Designing a nanobody against an anti-sigma factor antagonist

The nanobody covers a mostly helical surface of an anti-sigma factor antagonist from Eubacteriales, where hydrophobic side chains lie among polar and charged ones. Every structure and outcome described here comes from computational prediction, and none is measured.

Target sequence: MLDINMKENGKELTVELKGELNVGTSPELEQALKGKLEEVDKLIFDLSGLEYISSAGLRVLLFSHQTVSKNGTMIIRNLTDEVKDIFEVTGFSDAMNIE

Starting nanobody: QVQLVESGGGSVQAGGSLRLSCAASGSTSSVEIYGWFRQAPGKEREGVAALDRDGRPLYYANSVKGRFTVSLDNAKNTVYLQMNSLKPEDTALYYCAATTIFKFYPELPENYDYWGQGTQVTVSA

Co-folded model of the target and the binder:
């Protein structure tokens, strides 16, 4: 199960995720982001409620980063311990702006 | 364990095309990323292209963008590198590689655990 909450403030988009981002739920996030990333100069993922992320989920974050980085920045906030460990072994910790 | 066997290398004149194949066997369901690398004499091994387990491209080196295409045939567990508009600078030993962990930087050789023995591509002026 994945709950997605999106908040727009000017050209800043905050995406709050709760639950798990896996092969079954990643399409929901892709659909929610469709057409929105090209319009923003700051994308924030609040992952405080994210308990797990799979390679399918990491792919969505990778492509979000690639899209936003053309004209803006992507920020990751509030990693849980489990997701932090995954980010470290996959190299995402070194590559992303994590607060 | 994953075994990788490359084929399809050879000699071609500049402007020509070659298609490399990488047959994967063993625990292939565990692979997250397949990568193509190359190493010219006296140079470091460099990433050329990479794709994920669903066949979606993750990386192309700037020197090959628009000329090379990576693809995956899941039914055959075979990764392909279609190389068009070849240049003498593309001359190298080409390697297929695999990792079981999704990586942000798939162009880095240190992120891969399994390697083929390589296939030679030689491009004449």

Residues are numbered sequentially along each chain, not by an antibody scheme. The nanobody reaches the target through its three binding loops, CDR1, CDR2 and CDR3. Each trial modifies the best design so far, called the reference, and is compared with it.

1. What does R56Q+F104G do? In CDR2, binder Arg56 forms a salt bridge with target Glu30 but lies against the like-charged target Arg59. In CDR3, Phe104 contacts target Leu62, His65, Phe92, Ala95 and Met96, and shares a backbone hydrogen bond with Thr90. Result: The variant is far inferior by the score, and no reliable pose emerges. Glycine probably leaves a hydrophobic patch uncovered and loosens the loop, though Gln56 may contribute too.

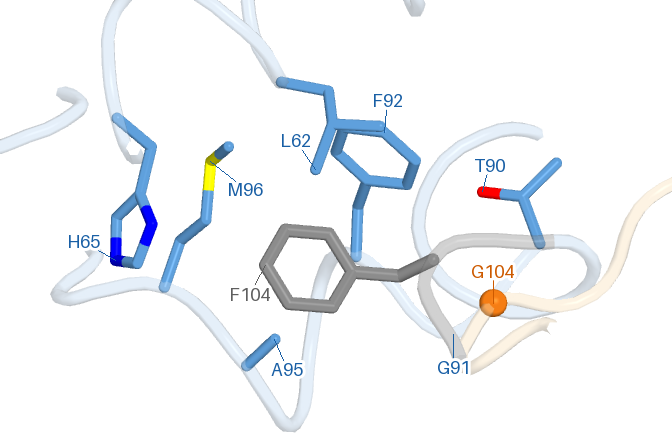
F104G overlaid on the reference pose near target Leu62, His65 and Phe92, with the old side chain gray, the new residue orange and the target blue. In every panel, a dashed line is a polar contact in that particular model; the discussion ignores those that don't recur across predictions.

2. How does R56W+F102I fare? Binder Arg56 sits by target Glu30 and Arg59, while Phe102 in CDR3 nestles among target Ser55, Leu58, Arg59, Leu62 and Phe92. Result: By the score, this pair is far inferior. The nanobody cannot be placed with confidence. Smaller, branched isoleucine may fail to fill the space of a flat ring, but its effect cannot be separated from the tryptophan's.

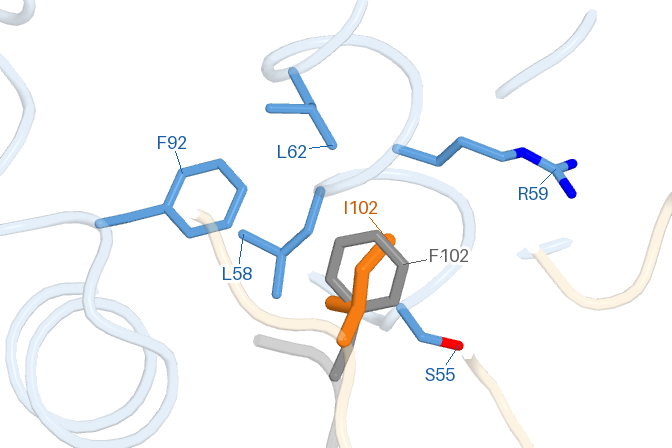
F102I among target Ser55, Leu58, Arg59, Leu62 and Phe92.

3. What follows from R56Y+Y105W? Binder Arg56 has its mixed charge contacts with target Glu30 and Arg59, and Tyr105 in CDR3 rests on target Ala95. Result: This design is superior by the score and becomes the reference. Tyr56 lies against target Arg59, while Trp105 covers target Asp94 as well as Ala95. Relief from charge repulsion may outweigh the lost salt bridge, and the broader tryptophan ring could also help.

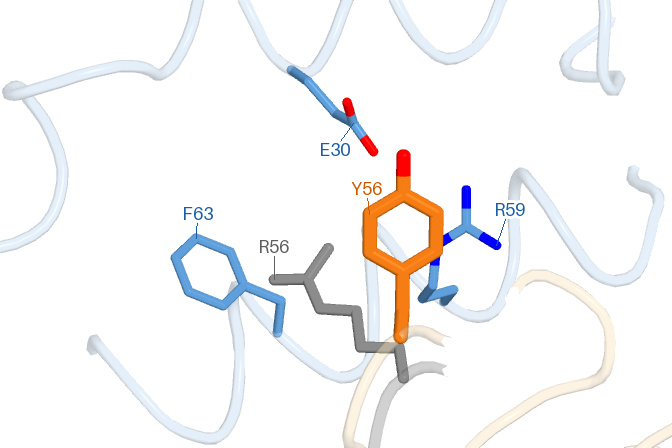
R56Y beside target Glu30, Arg59 and Phe63.

4. What happens with F102D+K103W? Binder Phe102 occupies the pocket around target Leu58 and Phe92, and its neighbor Lys103 leans on target Thr90. Result: The score rates the variant far inferior. With no trustworthy pose, the cause is an inference: burying charged aspartate among hydrophobic residues is usually costly, and tryptophan may crowd the adjacent target loop.

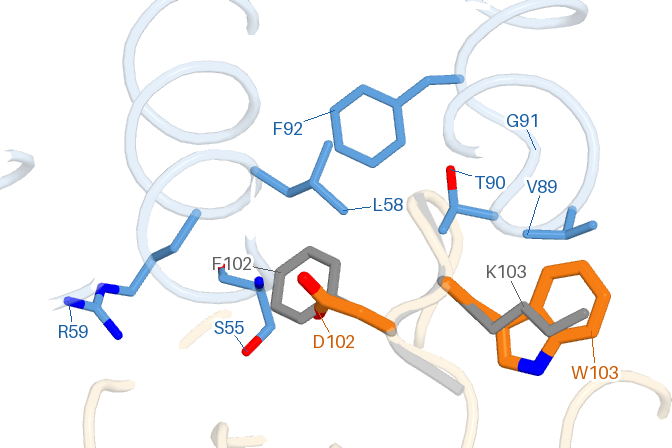
F102D+K103W overlaid on the reference pose near target Leu58, Arg59, Thr90 and Phe92.

5. Where does P57A+E107D lead? Neither binder Pro57 in CDR2 nor Glu107 in CDR3 touches the target consistently. Result: The pair is superior by the score, and both substitutions carry forward. Ala57 grazes target Phe63, binder Tyr56 now contacts that ring too, and Asp107 makes no lasting contact. Removing proline may let CDR2 settle against the helix, although these small contact changes explain little.

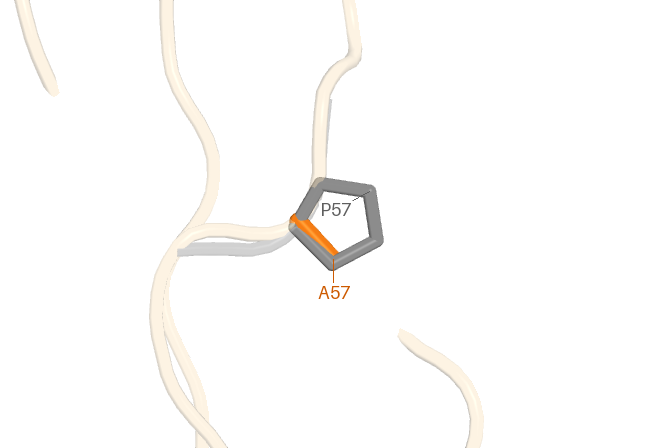
P57A, with no target residue near enough to be drawn.

6. What is the effect of D52W+A57F? In CDR2, binder Asp52 forms a salt bridge with target Arg59, and Ala57 just reaches target Phe63. Result: This variant is far inferior by the score. Phe57 spreads over target Arg59, Leu62, Phe63 and Gln66, but Trp52 finds no stable partner. Target Arg59 also loses its salt bridge with binder Asp54 and its contact with binder Leu58, while binder Tyr56 leaves target Phe63. The added packing apparently cannot repay the disruption around the arginine.

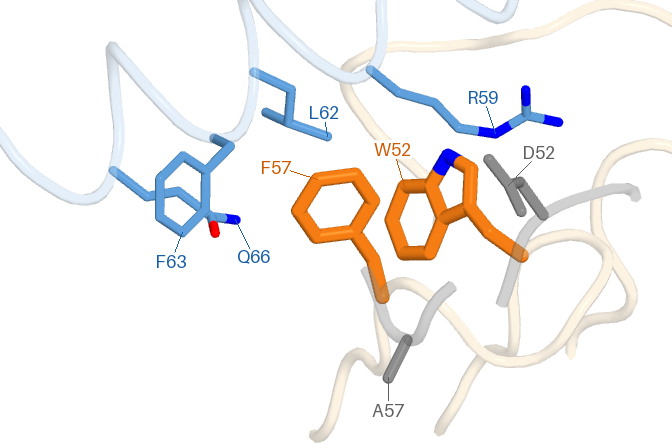
D52W+A57F with target Arg59, Leu62, Phe63 and Gln66.

7. How does Y56S+F102S compare? Binder Tyr56 lies on target Arg59 and Phe63, and binder Phe102 fills its pocket beside target Leu58 and Phe92. Result: Far inferior by the score, the variant also lacks a dependable pose. Small, polar serines probably supply too little surface to replace the two aromatic rings.

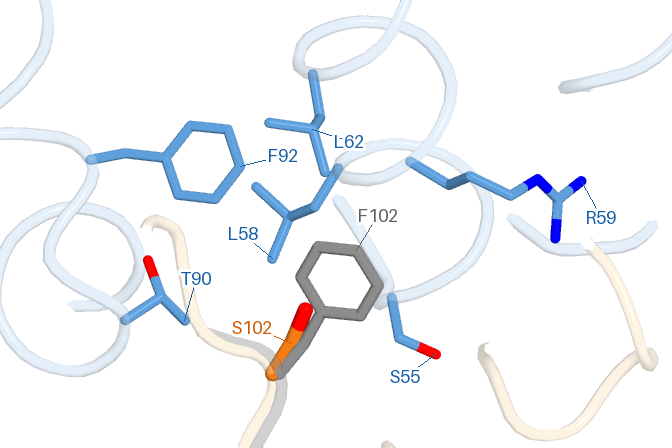
F102S overlaid on the reference pose near target Leu58, Leu62 and Phe92.

8. What comes of Y56W+I101Q? Binder Tyr56 contacts target Arg59 and Phe63, while Ile101 in CDR3 rests against target Val89 and Thr90. Result: The design is far inferior by the score, and its placement is uncertain. Tryptophan may fit poorly at position 56, which would agree with trial 2. Alternatively, polar glutamine may weaken the packing or shape of CDR3.

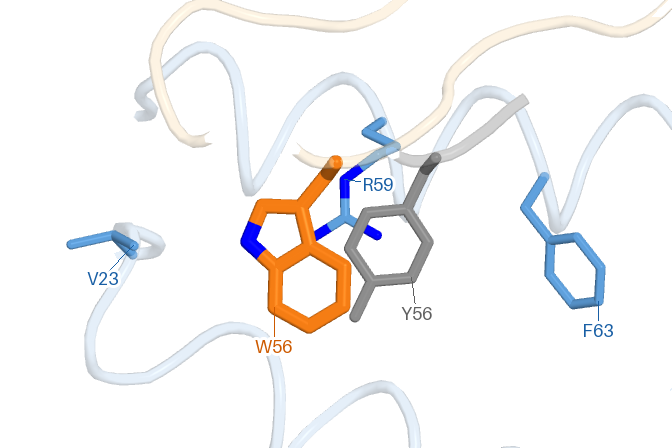
Y56W near target Val23, Arg59 and Phe63.

9. What does T99N+P106L bring? Binder Thr99 and Pro106, both in CDR3, have no persistent target contact. Result: By the score it is superior, making this the new reference. Leu106 brushes target Leu62, Asn99 gains no steady contact, and binder Ile101 no longer packs against target Thr90. The contacts do not explain the gain; a change in loop shape is one possibility.

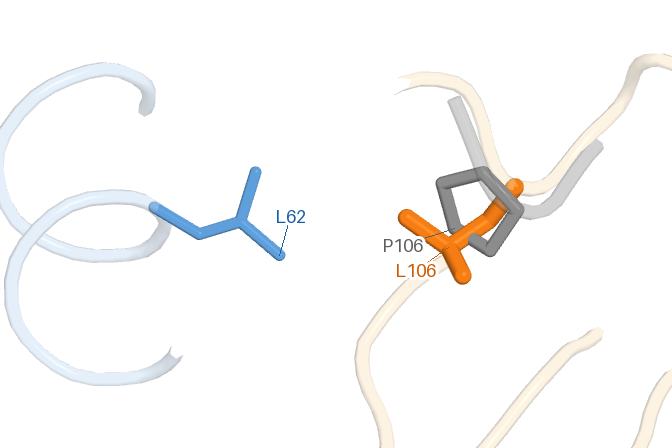
P106L beside target Leu62.

10. How does the design respond to E32D+F104Y? Binder Glu32 in CDR1 hydrogen-bonds to target Ser55, and binder Phe104 covers the patch that includes target His65 and Met96. Result: The variant is inferior by the score. Asp32 retains the Ser55 bond, while Tyr104 keeps most contacts and adds a hydrogen bond to His65 but loses Met96. Binder Leu58 also loses its packing with target Leu62 and its backbone hydrogen bond to target Gln66. Accommodating the hydroxyl, or the shorter acid, may shift the nanobody enough to outweigh the new bond.

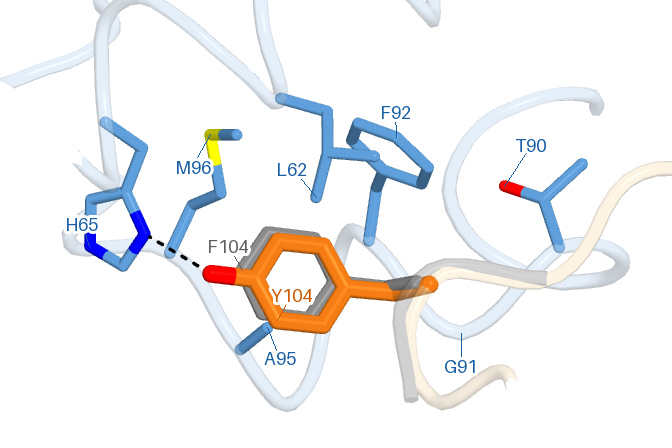
F104Y among target Leu62, His65, Phe92, Ala95 and Met96.

11. What about L58I+F104I? Binder Leu58 in CDR2 contacts target Arg59, Leu62 and Phe63, with a backbone hydrogen bond to Gln66. Binder Phe104 spans the patch from target Leu62 to Met96. Result: This pair is far inferior by the score. Ile58 only skims target Arg59. Ile104 keeps the backbone bond to target Thr90 and gains Gly91, but loses His65 and Met96. Binder Phe102 parts from target Leu62, although binder Asp52 adds packing against Arg59. Isoleucine branches close to the backbone, which may give it the wrong reach at either site.

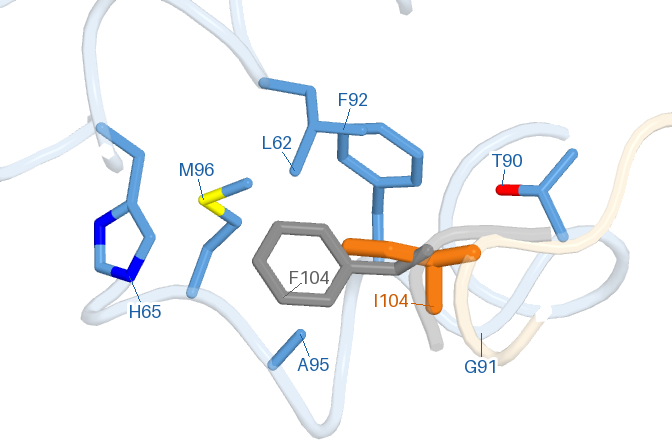
F104I with target Leu62, His65, Gly91, Phe92 and Met96.

12. How does L58H+K103P turn out? Binder Leu58 lies across target Arg59, Leu62 and Phe63. Binder Lys103 touches target Thr90 and hydrogen-bonds to the backbone of Val89. Result: The score marks it as far inferior, and the prediction settles on no convincing pose. Histidine is more polar than leucine and may suit this patch poorly, while proline cannot donate a hydrogen bond and could distort CDR3 between its two phenylalanines.

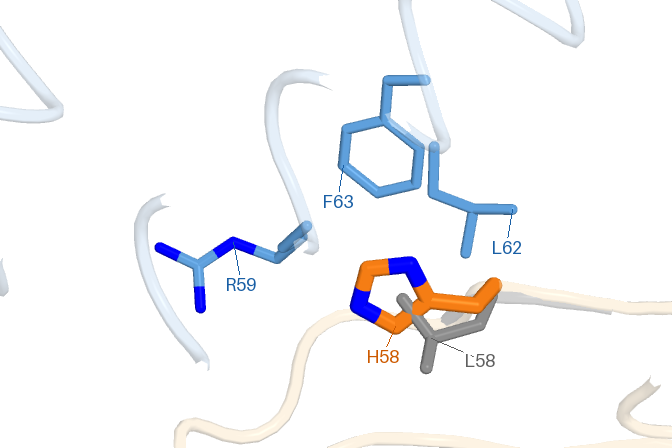
L58H overlaid on the reference pose by target Arg59, Leu62 and Phe63.

13. What results from L58I+F102Y? Binder Leu58 and Phe102 both contact target Arg59 and Leu62, with Phe102 also reaching target Ser55, Leu58 and Phe92. Result: The variant is far inferior by the score and has no credible docking arrangement. The pocket may lack room or a partner for a hydroxyl, but L58I could also account for the decline.

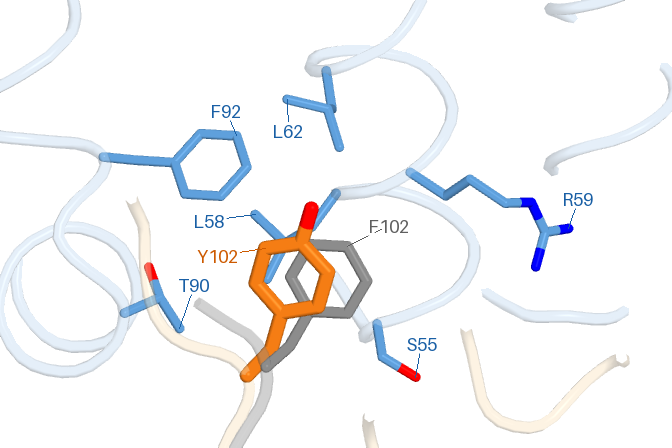
F102Y overlaid on the reference pose among target Ser55, Leu58, Leu62 and Phe92.

14. What changes with E32Y+F102Q? Binder Glu32 hydrogen-bonds to target Ser55, which borders the pocket holding binder Phe102. Result: By the score, the design is far inferior. Its position on the target is unresolved. Glutamine probably makes a poor substitute for a nonpolar ring, and bulky tyrosine may not reproduce the Ser55 bond.

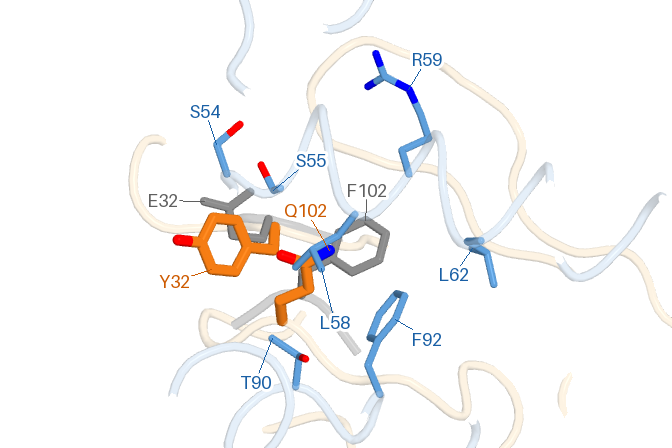
E32Y+F102Q overlaid on the reference pose near target Ser54, Ser55, Leu58 and Phe92.

15. How does Y56R+L58I perform? Binder Tyr56 rests on target Arg59, while binder Leu58 engages target Arg59, Leu62, Phe63 and Gln66. Result: This combination is far inferior by the score. Arg56 restores the salt bridge to target Glu30 and binder Asp52 gains packing against Arg59, but Ile58 retains only a glancing contact with Gln66. Lost packing at position 58 is a plausible cause, as in trial 11, though L58I is never tested alone.

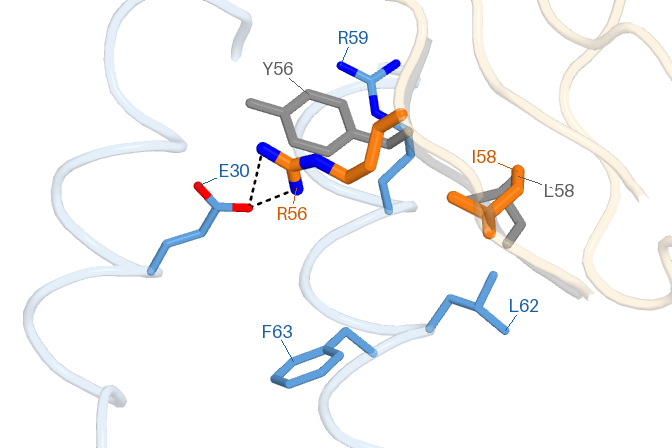
Y56R+L58I with target Glu30, Arg59, Leu62 and Phe63.

16. What does D52I+L106I yield? Binder Asp52 pairs its charge with target Arg59, and binder Leu106 lightly touches target Leu62. Result: The variant is far inferior by the score. Ile52 contacts Arg59 without a salt bridge, Ile106 has no consistent contact, and binder Leu58 loses its backbone bond to target Gln66. As in trial 6, nonpolar bulk seems unable to replace charge pairing at position 52.

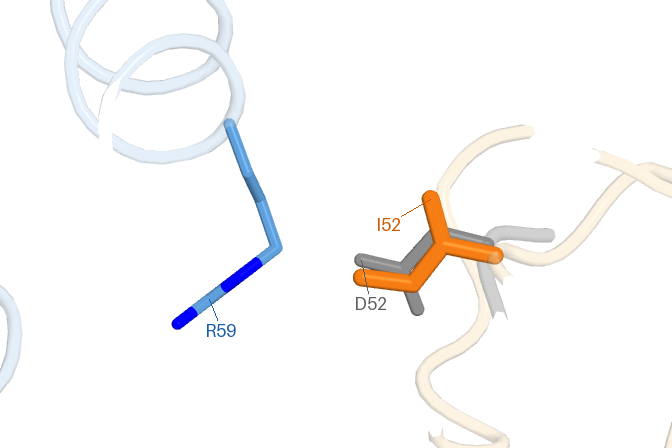
D52I beside target Arg59.

The best design overall is the reference from trial 9. It carries R56Y+P57A+T99N+Y105W+P106L+E107D, is far superior to the start by the score, and has a confidently predicted interface.

Final nanobody: QVQLVESGGGSVQAGGSLRLSCAASGSTSSVEIYGWFRQAPGKEREGVAALDRDGYALYYANSVKGRFTVSLDNAKNTVYLQMNSLKPEDTALYYCAANTIFKFWLDLPENYDYWGQGTQVTVSA

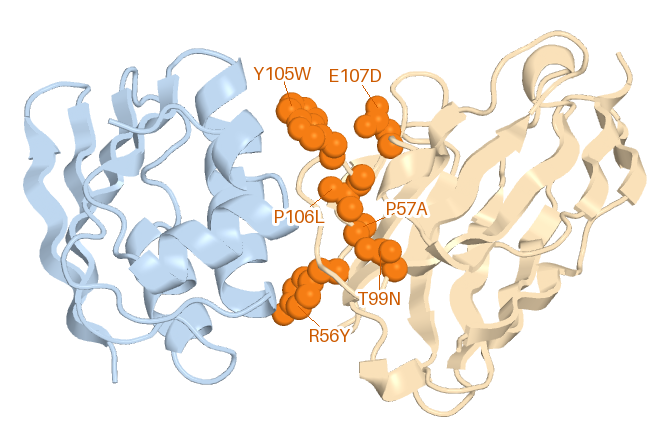
The whole final complex, with the target pale blue, the binder pale orange and side chains that differ from the start as orange spheres.

What does this target want from a binder? Because the substitutions all come in pairs, individual roles are inferred. In CDR3, the predictions favor two nonpolar aromatic rings: Phe102 against target Leu58, Leu62 and Phe92, and Phe104 reaching target His65 and Met96. Hydrogen bonds from binder Lys103 and Phe104 to the backbone of target Val89 and Thr90 secure this loop in the model. Nearby, binder Trp105 covers target Ala95, and binder Glu32 bonds to target Ser55.

In CDR2, the predictions favor surrounding target Arg59 with the acids Asp52 and Asp54 and the neutral ring of Tyr56, while binder Leu58 lies across target Leu62 and Phe63. They also favor the designs that replace the peripheral prolines at binder positions 57 and 106.

The changes to avoid, on these predictions, are replacing either phenylalanine, even with tyrosine, exchanging binder Leu58 for isoleucine or histidine, and trading Asp52 for a hydrophobic residue. A new hydrogen bond or extra packing does not rescue the variants that disturb these central contacts.